# Side-chain swaps in a minibinder against a Bacillota histidine kinase

A phenylalanine projects from near one end of a long helical site on the target, a histidine kinase from Bacillota. From it runs a stripe of mostly aliphatic side chains, bordered by charged ones.

Target sequence: MDRLLTKQDLADRWQVSITTIDRWTDDGVISPVKGLPSKRFNLEHVLQLEGTEIGKLSPLERKRLERKLKQLEDEKEKLRIENEELRDYVKSIVGNGIKFIGEVAR

Starting sequence of the 90-residue minibinder: DKKIKKLEKEIKELKRDKSEFKEMIKPLKAMAKIALNLGNKEIKKKYKKELKKEFKKLKKMKKNVKNKEVYEIFKPVYYEVQIFLKIIDV

Computed backbone of the complex, before any changes:
């Protein structure tokens, strides 16, 4: 009867990442069975949480992840634009430098 | 989380590329300074020393550039600096 679930089992069941399971464990939202090297979760406890807590946490966690994704996407786009500008600058210097060096070397 | 880790990796690679472009610009500026001041021995000596220092960094970068598109831009920079250094050593 009693089933122990792995982090992967919970991630699959609740459609969240393993990192989210770790974070919820660290925050005290879920508690593993007092274990040694690997974290296991009591199925009965999991079912109790599903009735009371996880439904409330999923929208909040999704909102948090959405904010972080937007932040990272904005940073990525900024870097892409900066790199494009730097790339164009390097190409311009090399192109102009070749002409200039040829003029001087005459 | 998987998307986040992917984005963090991409950002790290973009930051690496940015740093590599900046390292290419330094020797190019030193070359320009020398070329514009060929008659000034003090400027030529000062920036020749700087250019040699920056070229050593380019040699390291030649072996370490992983992004193929960045490398294609890097190649002409490397060889132009190398040739320029040989010319001014005479």
């Amino acid at each position: 009867m009693d089933r122990l679930l792995t982090k992967q089992d919970l991630a699959d069941r609740w459609q969240v990442s393993i990192t989210t399971i770790d974070r919820w464990t660290d925050d005290g939202v879920i508690s593993p069975v007092k274990g040694l090297p690997s974290k296991r979760f009591n199925l009965e406890h999991v079912l109790q949480l599903e009735g009371t807590e996880i439904g409330k946490l999923s929208p909040l966690e999704r909102k948090r992840l959405e904010r972080k994704l937007k932040q990272l996407e904005d940073e990525k786009e900024k870097l892409r634009i900066e790199n494009e500008e730097l790339r164009d600058y390097v190409k311009s210097i090399v192109g102009n430098g070749i002409k200039f060096i040829g003029e001087v070397a005459r | 989380d998987k998307k986040i880790k992917k984005l963090e990796k991409e950002i790290k690679e973009l930051k690496r590329d940015k740093s590599e472009f900046k390292e290419m610009i330094k020797p190019l500026k030193a070359m320009a300074k020398i070329a514009l001041n060929l008659g000034n021995k003090e400027i030529k000596k000062k920036y020749k020393k700087e250019l040699k220092k920056e070229f050593k960094k380019l040699k390291k970068m030649k072996k370490n550039v992983k992004n193929k598109e960045v490398y294609e831009i890097f190649k002409p920079v490397y060889y132009e600096v190398q040739i320029f250094l040989k010319i001014i050593d005479v």

The binder lays its first helix along this stripe, from target L69 to the phenylalanine, F100, while its third helix meets target R87 to I98. All structures and binding effects described here are computed, not measured. Each design makes its swaps in the template, the best binder so far, which is replaced only when surpassed.

1. The first design swaps I to V at position 11, which sits against target L72, E75, K76 and L79, and E to D at position 80, which touches target I98. Adding these swaps is predicted to weaken binding. No reliable complex emerges. Both side chains are shorter and may fall short of their partners, but their effects cannot be separated.

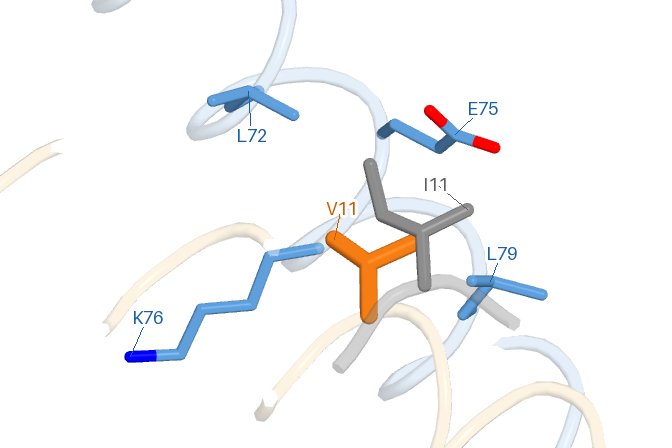
I to V at position 11 beside target L72, E75, K76 and L79, with the old side chain gray, the new one orange and target residues blue. Here and below, any dashes link polar atoms that lie close in one sampled model; the discussion ignores those that don't recur across predictions.

2. K to Q at position 75 alters a third-helix residue with no lasting target contact. Once it is made, the modelled interaction is about as strong as the template's. Glutamine also stays clear of the target, so the charge seems dispensable, although binder A35 loses contact with target F100.

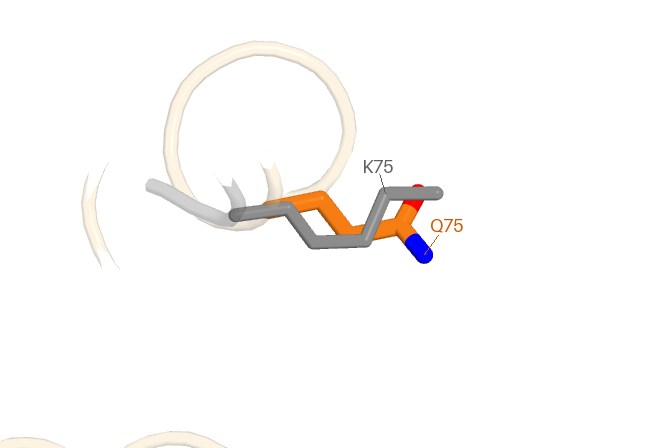
K to Q at position 75, with no target residue near enough to draw.

3. L to M at position 7 replaces a first-helix leucine resting on target L72 and E73. If this swap goes ahead, the template is expected to remain the better binder. The variant's placement is uncertain; branched leucine probably fits this patch better than flexible methionine.

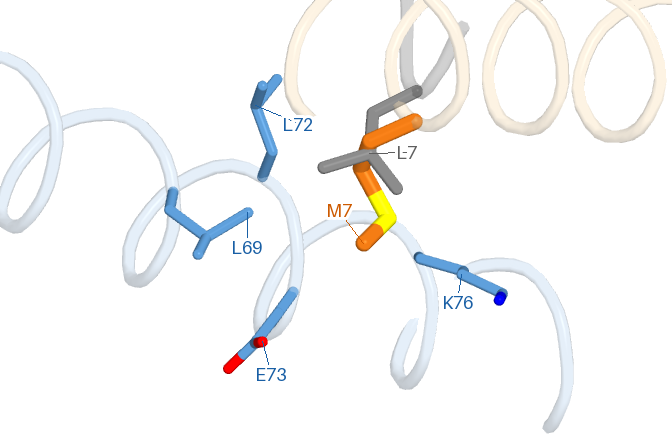
L to M at position 7 beside target L69, L72, E73 and K76.

4. L to D at position 14 accompanies L to V at position 36. Binder L14 lies against target K76 and L79 and makes a backbone hydrogen bond to N83, while binder L36 grazes target F100. Introducing the pair sharply lowers predicted affinity. No dependable binding mode remains, plausibly because a charge now faces target L79.

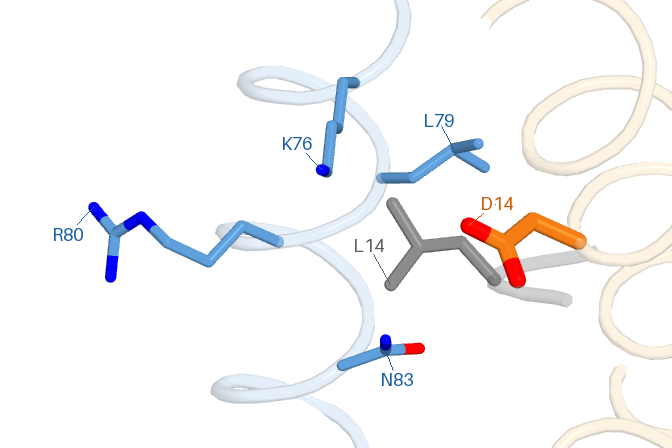
L to D at position 14 beside target K76, L79, R80 and N83.

5. This design swaps E to K at position 8, which leans on target L72, and L to G at position 36, at the edge of target F100. Adding both should weaken modelled binding. The new contacts are unresolved. Lysine may repel nearby target K68, or glycine may loosen the first helix.

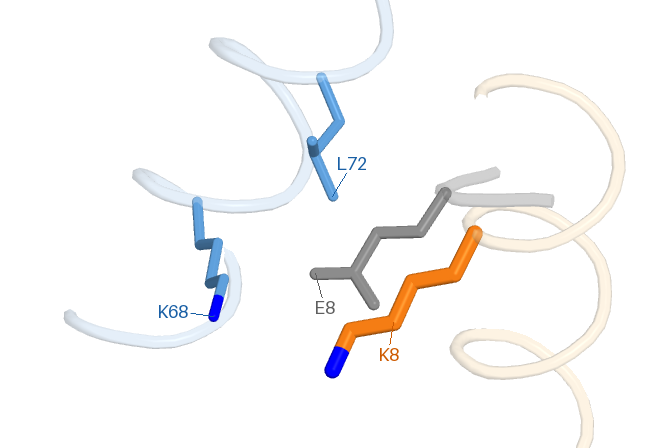
E to K at position 8, overlaid on the template's pose, beside target K68 and L72.

6. D to Y at position 1, a loop residue without a stable partner, joins D to T at position 17, which brushes target N83. Once these are made, the predicted interaction is severely undermined. The binder has no clear placement, and the sparse original contacts do not explain so large a loss.

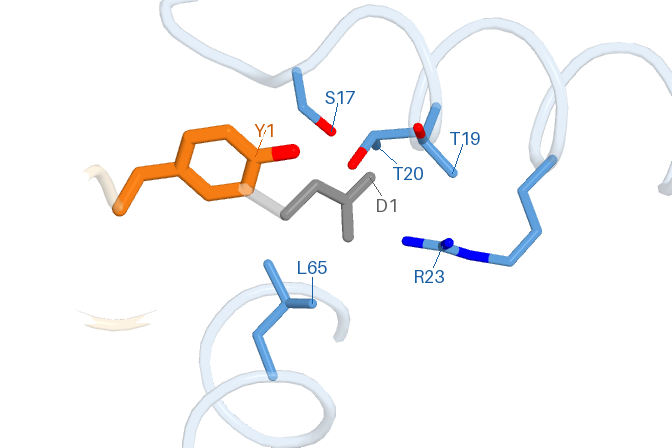
D to Y at position 1, overlaid on the template's pose, near target S17, T19, T20, R23 and L65.

7. D to I at position 17 and L to V at position 36 change residues that only skim target N83 and F100, respectively. If they go ahead, the template is predicted to bind better. No trustworthy pose results. Both newcomers branch at the beta carbon, which may destabilize the helix.

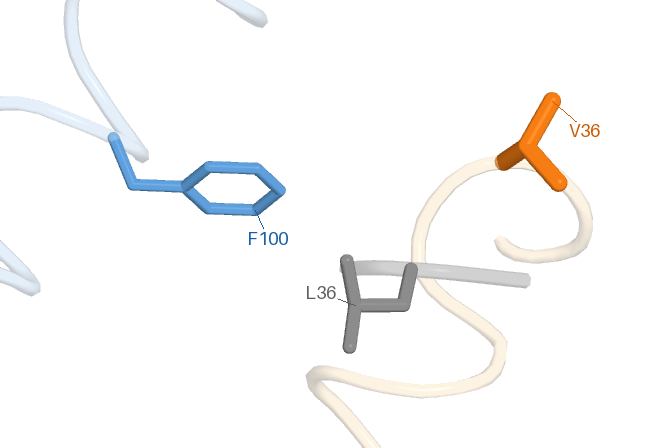
L to V at position 36, overlaid on the template's pose, beside target F100.

8. L to S at position 14 is paired with F to G at position 21. The leucine meets target K76, L79 and N83, and the ring covers target L86 and R87. Introducing both greatly reduces computed affinity. The complex is poorly defined, probably because much of its central nonpolar surface is gone.

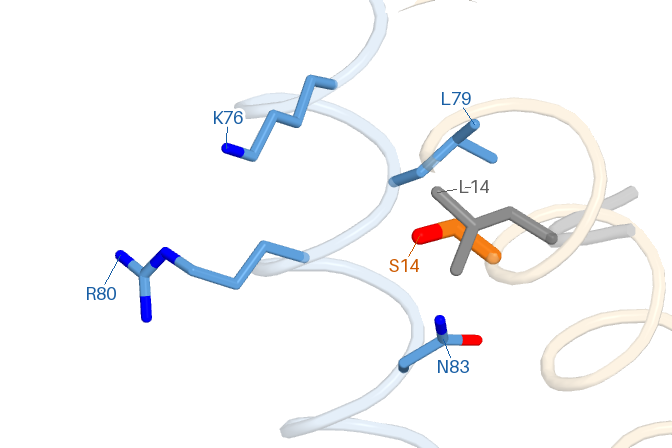
L to S at position 14 beside target K76, L79, R80 and N83.

9. M to F at position 31, which just reaches target I101, comes with E to L at position 80, which touches target I98. Adding them is expected to tighten binding, and this design becomes the template. Binder F31 settles on target G97 and F100, and binder L80 on target G97 and I98. Glycine's lack of a side chain probably leaves a hollow that these hydrophobic groups fill, though neither swap can be credited alone.

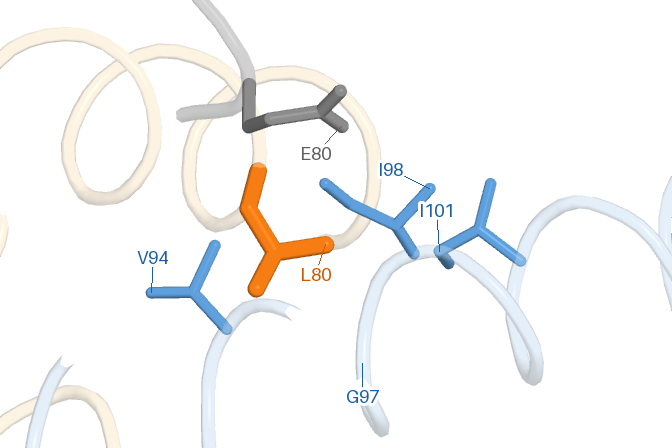
E to L at position 80 beside target V94, G97, I98 and I101.

10. This design swaps F to Y at position 21, now against target N83, L86 and R87, and I to N at position 83, which grazes target I101. Once both are made, the predicted interaction is essentially preserved, and the template stays. Tyrosine keeps the ring's partners. Binder positions 83 and 87 leave target I101, but binder L80 reaches it, perhaps compensating.

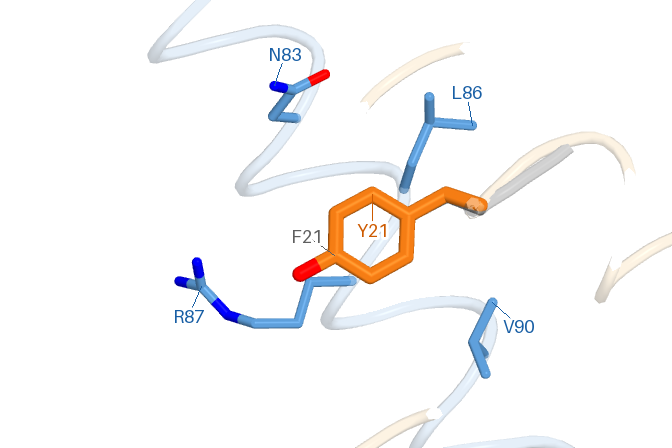
F to Y at position 21 beside target N83, L86, R87 and V90.

11. K to S at position 18, salt-bridged to target E82, joins F to L at position 21, over target N83, L86 and R87. If these go ahead, the template should be roughly matched in predicted binding. Serine makes only glancing contacts, while leucine retains target L86 and R87. Binder K22 takes over the bridge to target E82, which may explain the tolerance.

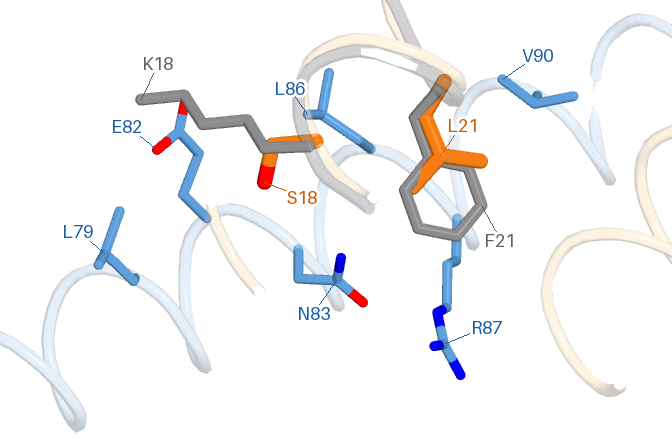
F to L at position 21 and K to S at position 18 beside target L79, E82, N83, L86, R87 and V90.

12. F to G at position 31 and F to A at position 84 replace two rings, the first on target G97 and F100, the second on target I101. Introducing them lowers expected affinity. Neither small residue holds a contact, suggesting that this end of the site needs bulk.

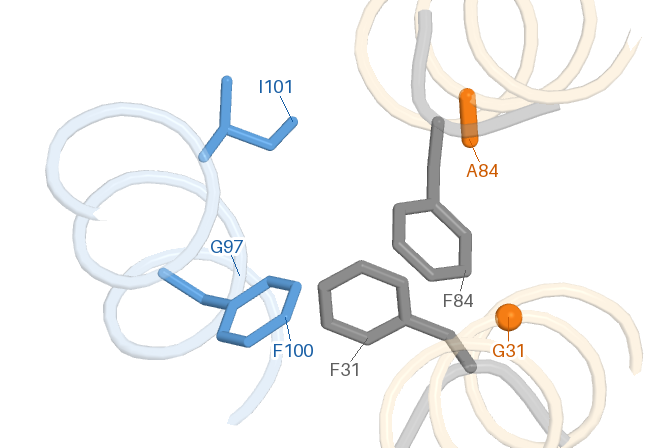
F to G at position 31 and F to A at position 84 beside target G97, F100 and I101.

13. L to E at position 14 and F to E at position 21 alter the residues covering target K76, L79, N83, L86 and R87. Adding them should make modelled binding much weaker. Binder E14 hydrogen-bonds to target N83 but leaves K76, and binder E21 forms a salt bridge with target R87. The new polar bonds apparently cannot repay the cost of placing charges against target L79 and L86.

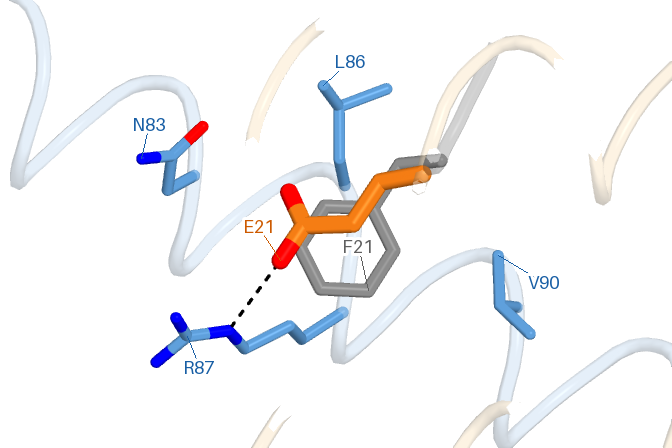
F to E at position 21 beside target N83, L86, R87 and V90.

14. K to S at position 3, a loop residue brushing target L69, accompanies F to Y at position 21, on target N83, L86 and R87. Once both are made, the computed interaction is strengthened, giving a new template. Both positions keep their partners, while binder E69 bridges to target R87 and binder P76 meets target V94. Tyrosine and that bridge also appear in design 10 without a gain, so the cause remains unclear.

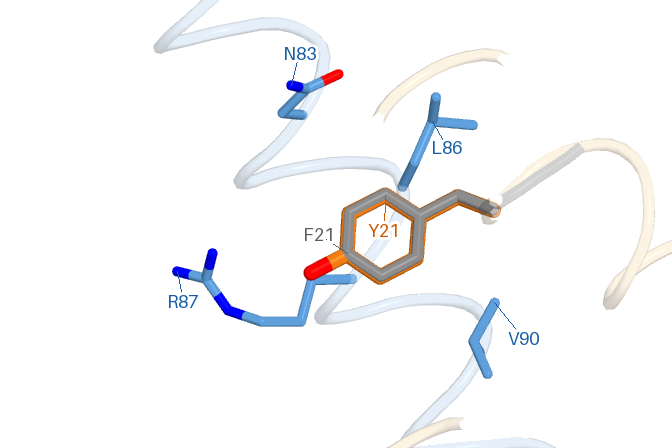
F to Y at position 21 among target N83, L86, R87 and V90.

15. I to P at position 4 changes the start of the first helix, where isoleucine touches target K68 and L72. If it goes ahead, the template is predicted to be outperformed, so the swap is carried forward. Proline lies on target L65 and L69 instead, and binder M24 gains target V90. Proline is well tolerated in a helix's first turn and may steady it while offering a nonpolar ring.

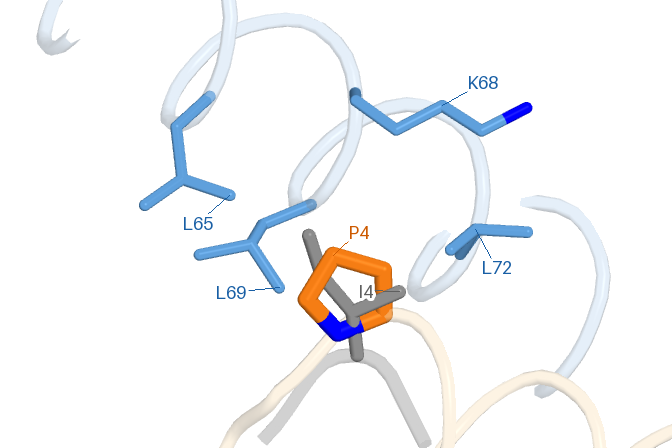
I to P at position 4 beside target L65, K68, L69 and L72.

16. D to N at position 17 neutralizes a residue at the fringe of target N83. Introducing it leaves predicted affinity about the same, and the template stands. The light contact persists, and binder K18 adds a backbone hydrogen bond to target N83. The charge itself seems unnecessary.

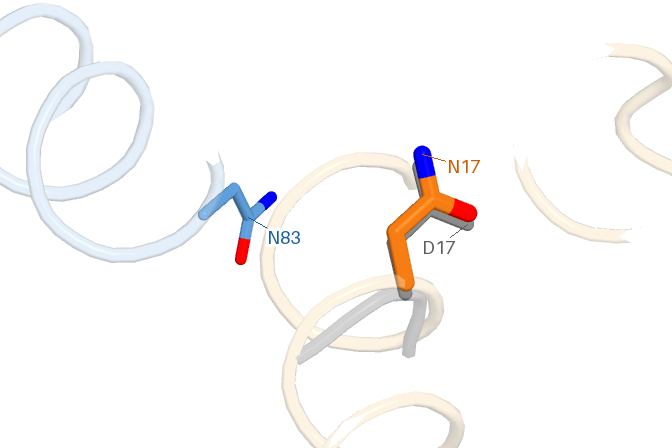
D to N at position 17 beside target N83.

17. A to G at position 32 affects a first-helix residue with no persistent target partner. Adding it should make little difference to computed binding. Glycine finds no partner either, and the helix apparently absorbs the extra flexibility.

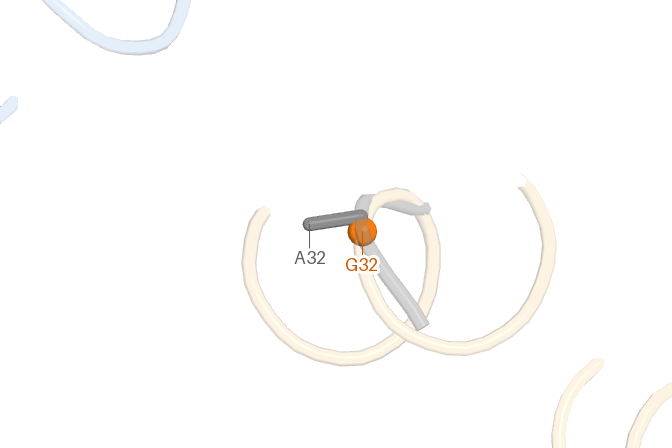
A to G at position 32, with no target residue near enough to draw.

18. L to Y at position 14, next to target K76, L79 and N83, is combined with F to D at position 31, on target G97 and F100. Once these are made, the modelled interaction is badly undermined. No credible pose is found. Tyrosine may crowd its site, and aspartate probably suits the nonpolar hollow poorly.

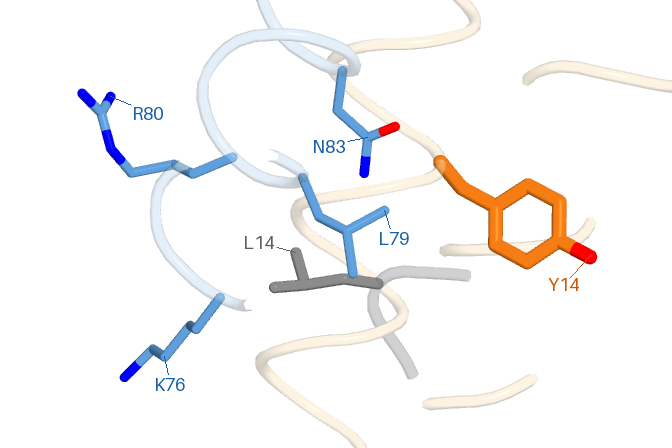
L to Y at position 14, overlaid on the template's pose, beside target K76, L79, R80 and N83.

The best overall is design 15, predicted to bind far better than the starting binder. It carries K to S at position 3, I to P at position 4, F to Y at position 21, M to F at position 31 and E to L at position 80.

Final sequence: DKSPKKLEKEIKELKRDKSEYKEMIKPLKAFAKIALNLGNKEIKKKYKKELKKEFKKLKKMKKNVKNKEVYEIFKPVYYLVQIFLKIIDV

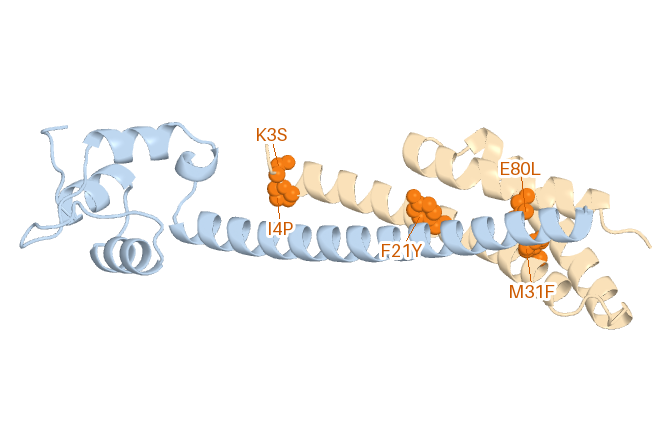
The final complex, with the target pale blue, the binder pale orange and side chains that differ from the start as orange spheres.

The predictions favor a continuous hydrophobic face along the target's stripe. On the binder's first helix, this means proline at position 4, leucine at 7 and, on the evidence of paired swaps, isoleucine at 11 and leucine at 14. Position 21 accepts phenylalanine, tyrosine or leucine over target L86, and binder I25, L28 and I73 cover the region around target V90. Near target G97, F100 and I101, large nonpolar groups such as binder F31, L80 and F84 are preferred. Salt bridges line the edges, linking binder E10, K15, K18 and E69 to target K76, E75, E82 and R87, respectively, though the bridge from K18 appears replaceable.

The predictions argue against acidic residues at binder positions 14, 21 and 31, and against stripping side chains from this face. Every design that replaces L14 fares far worse, although each also carries a second swap. Polar bonds appear best placed beside the hydrophobic contacts, since they do not seem able to substitute for them.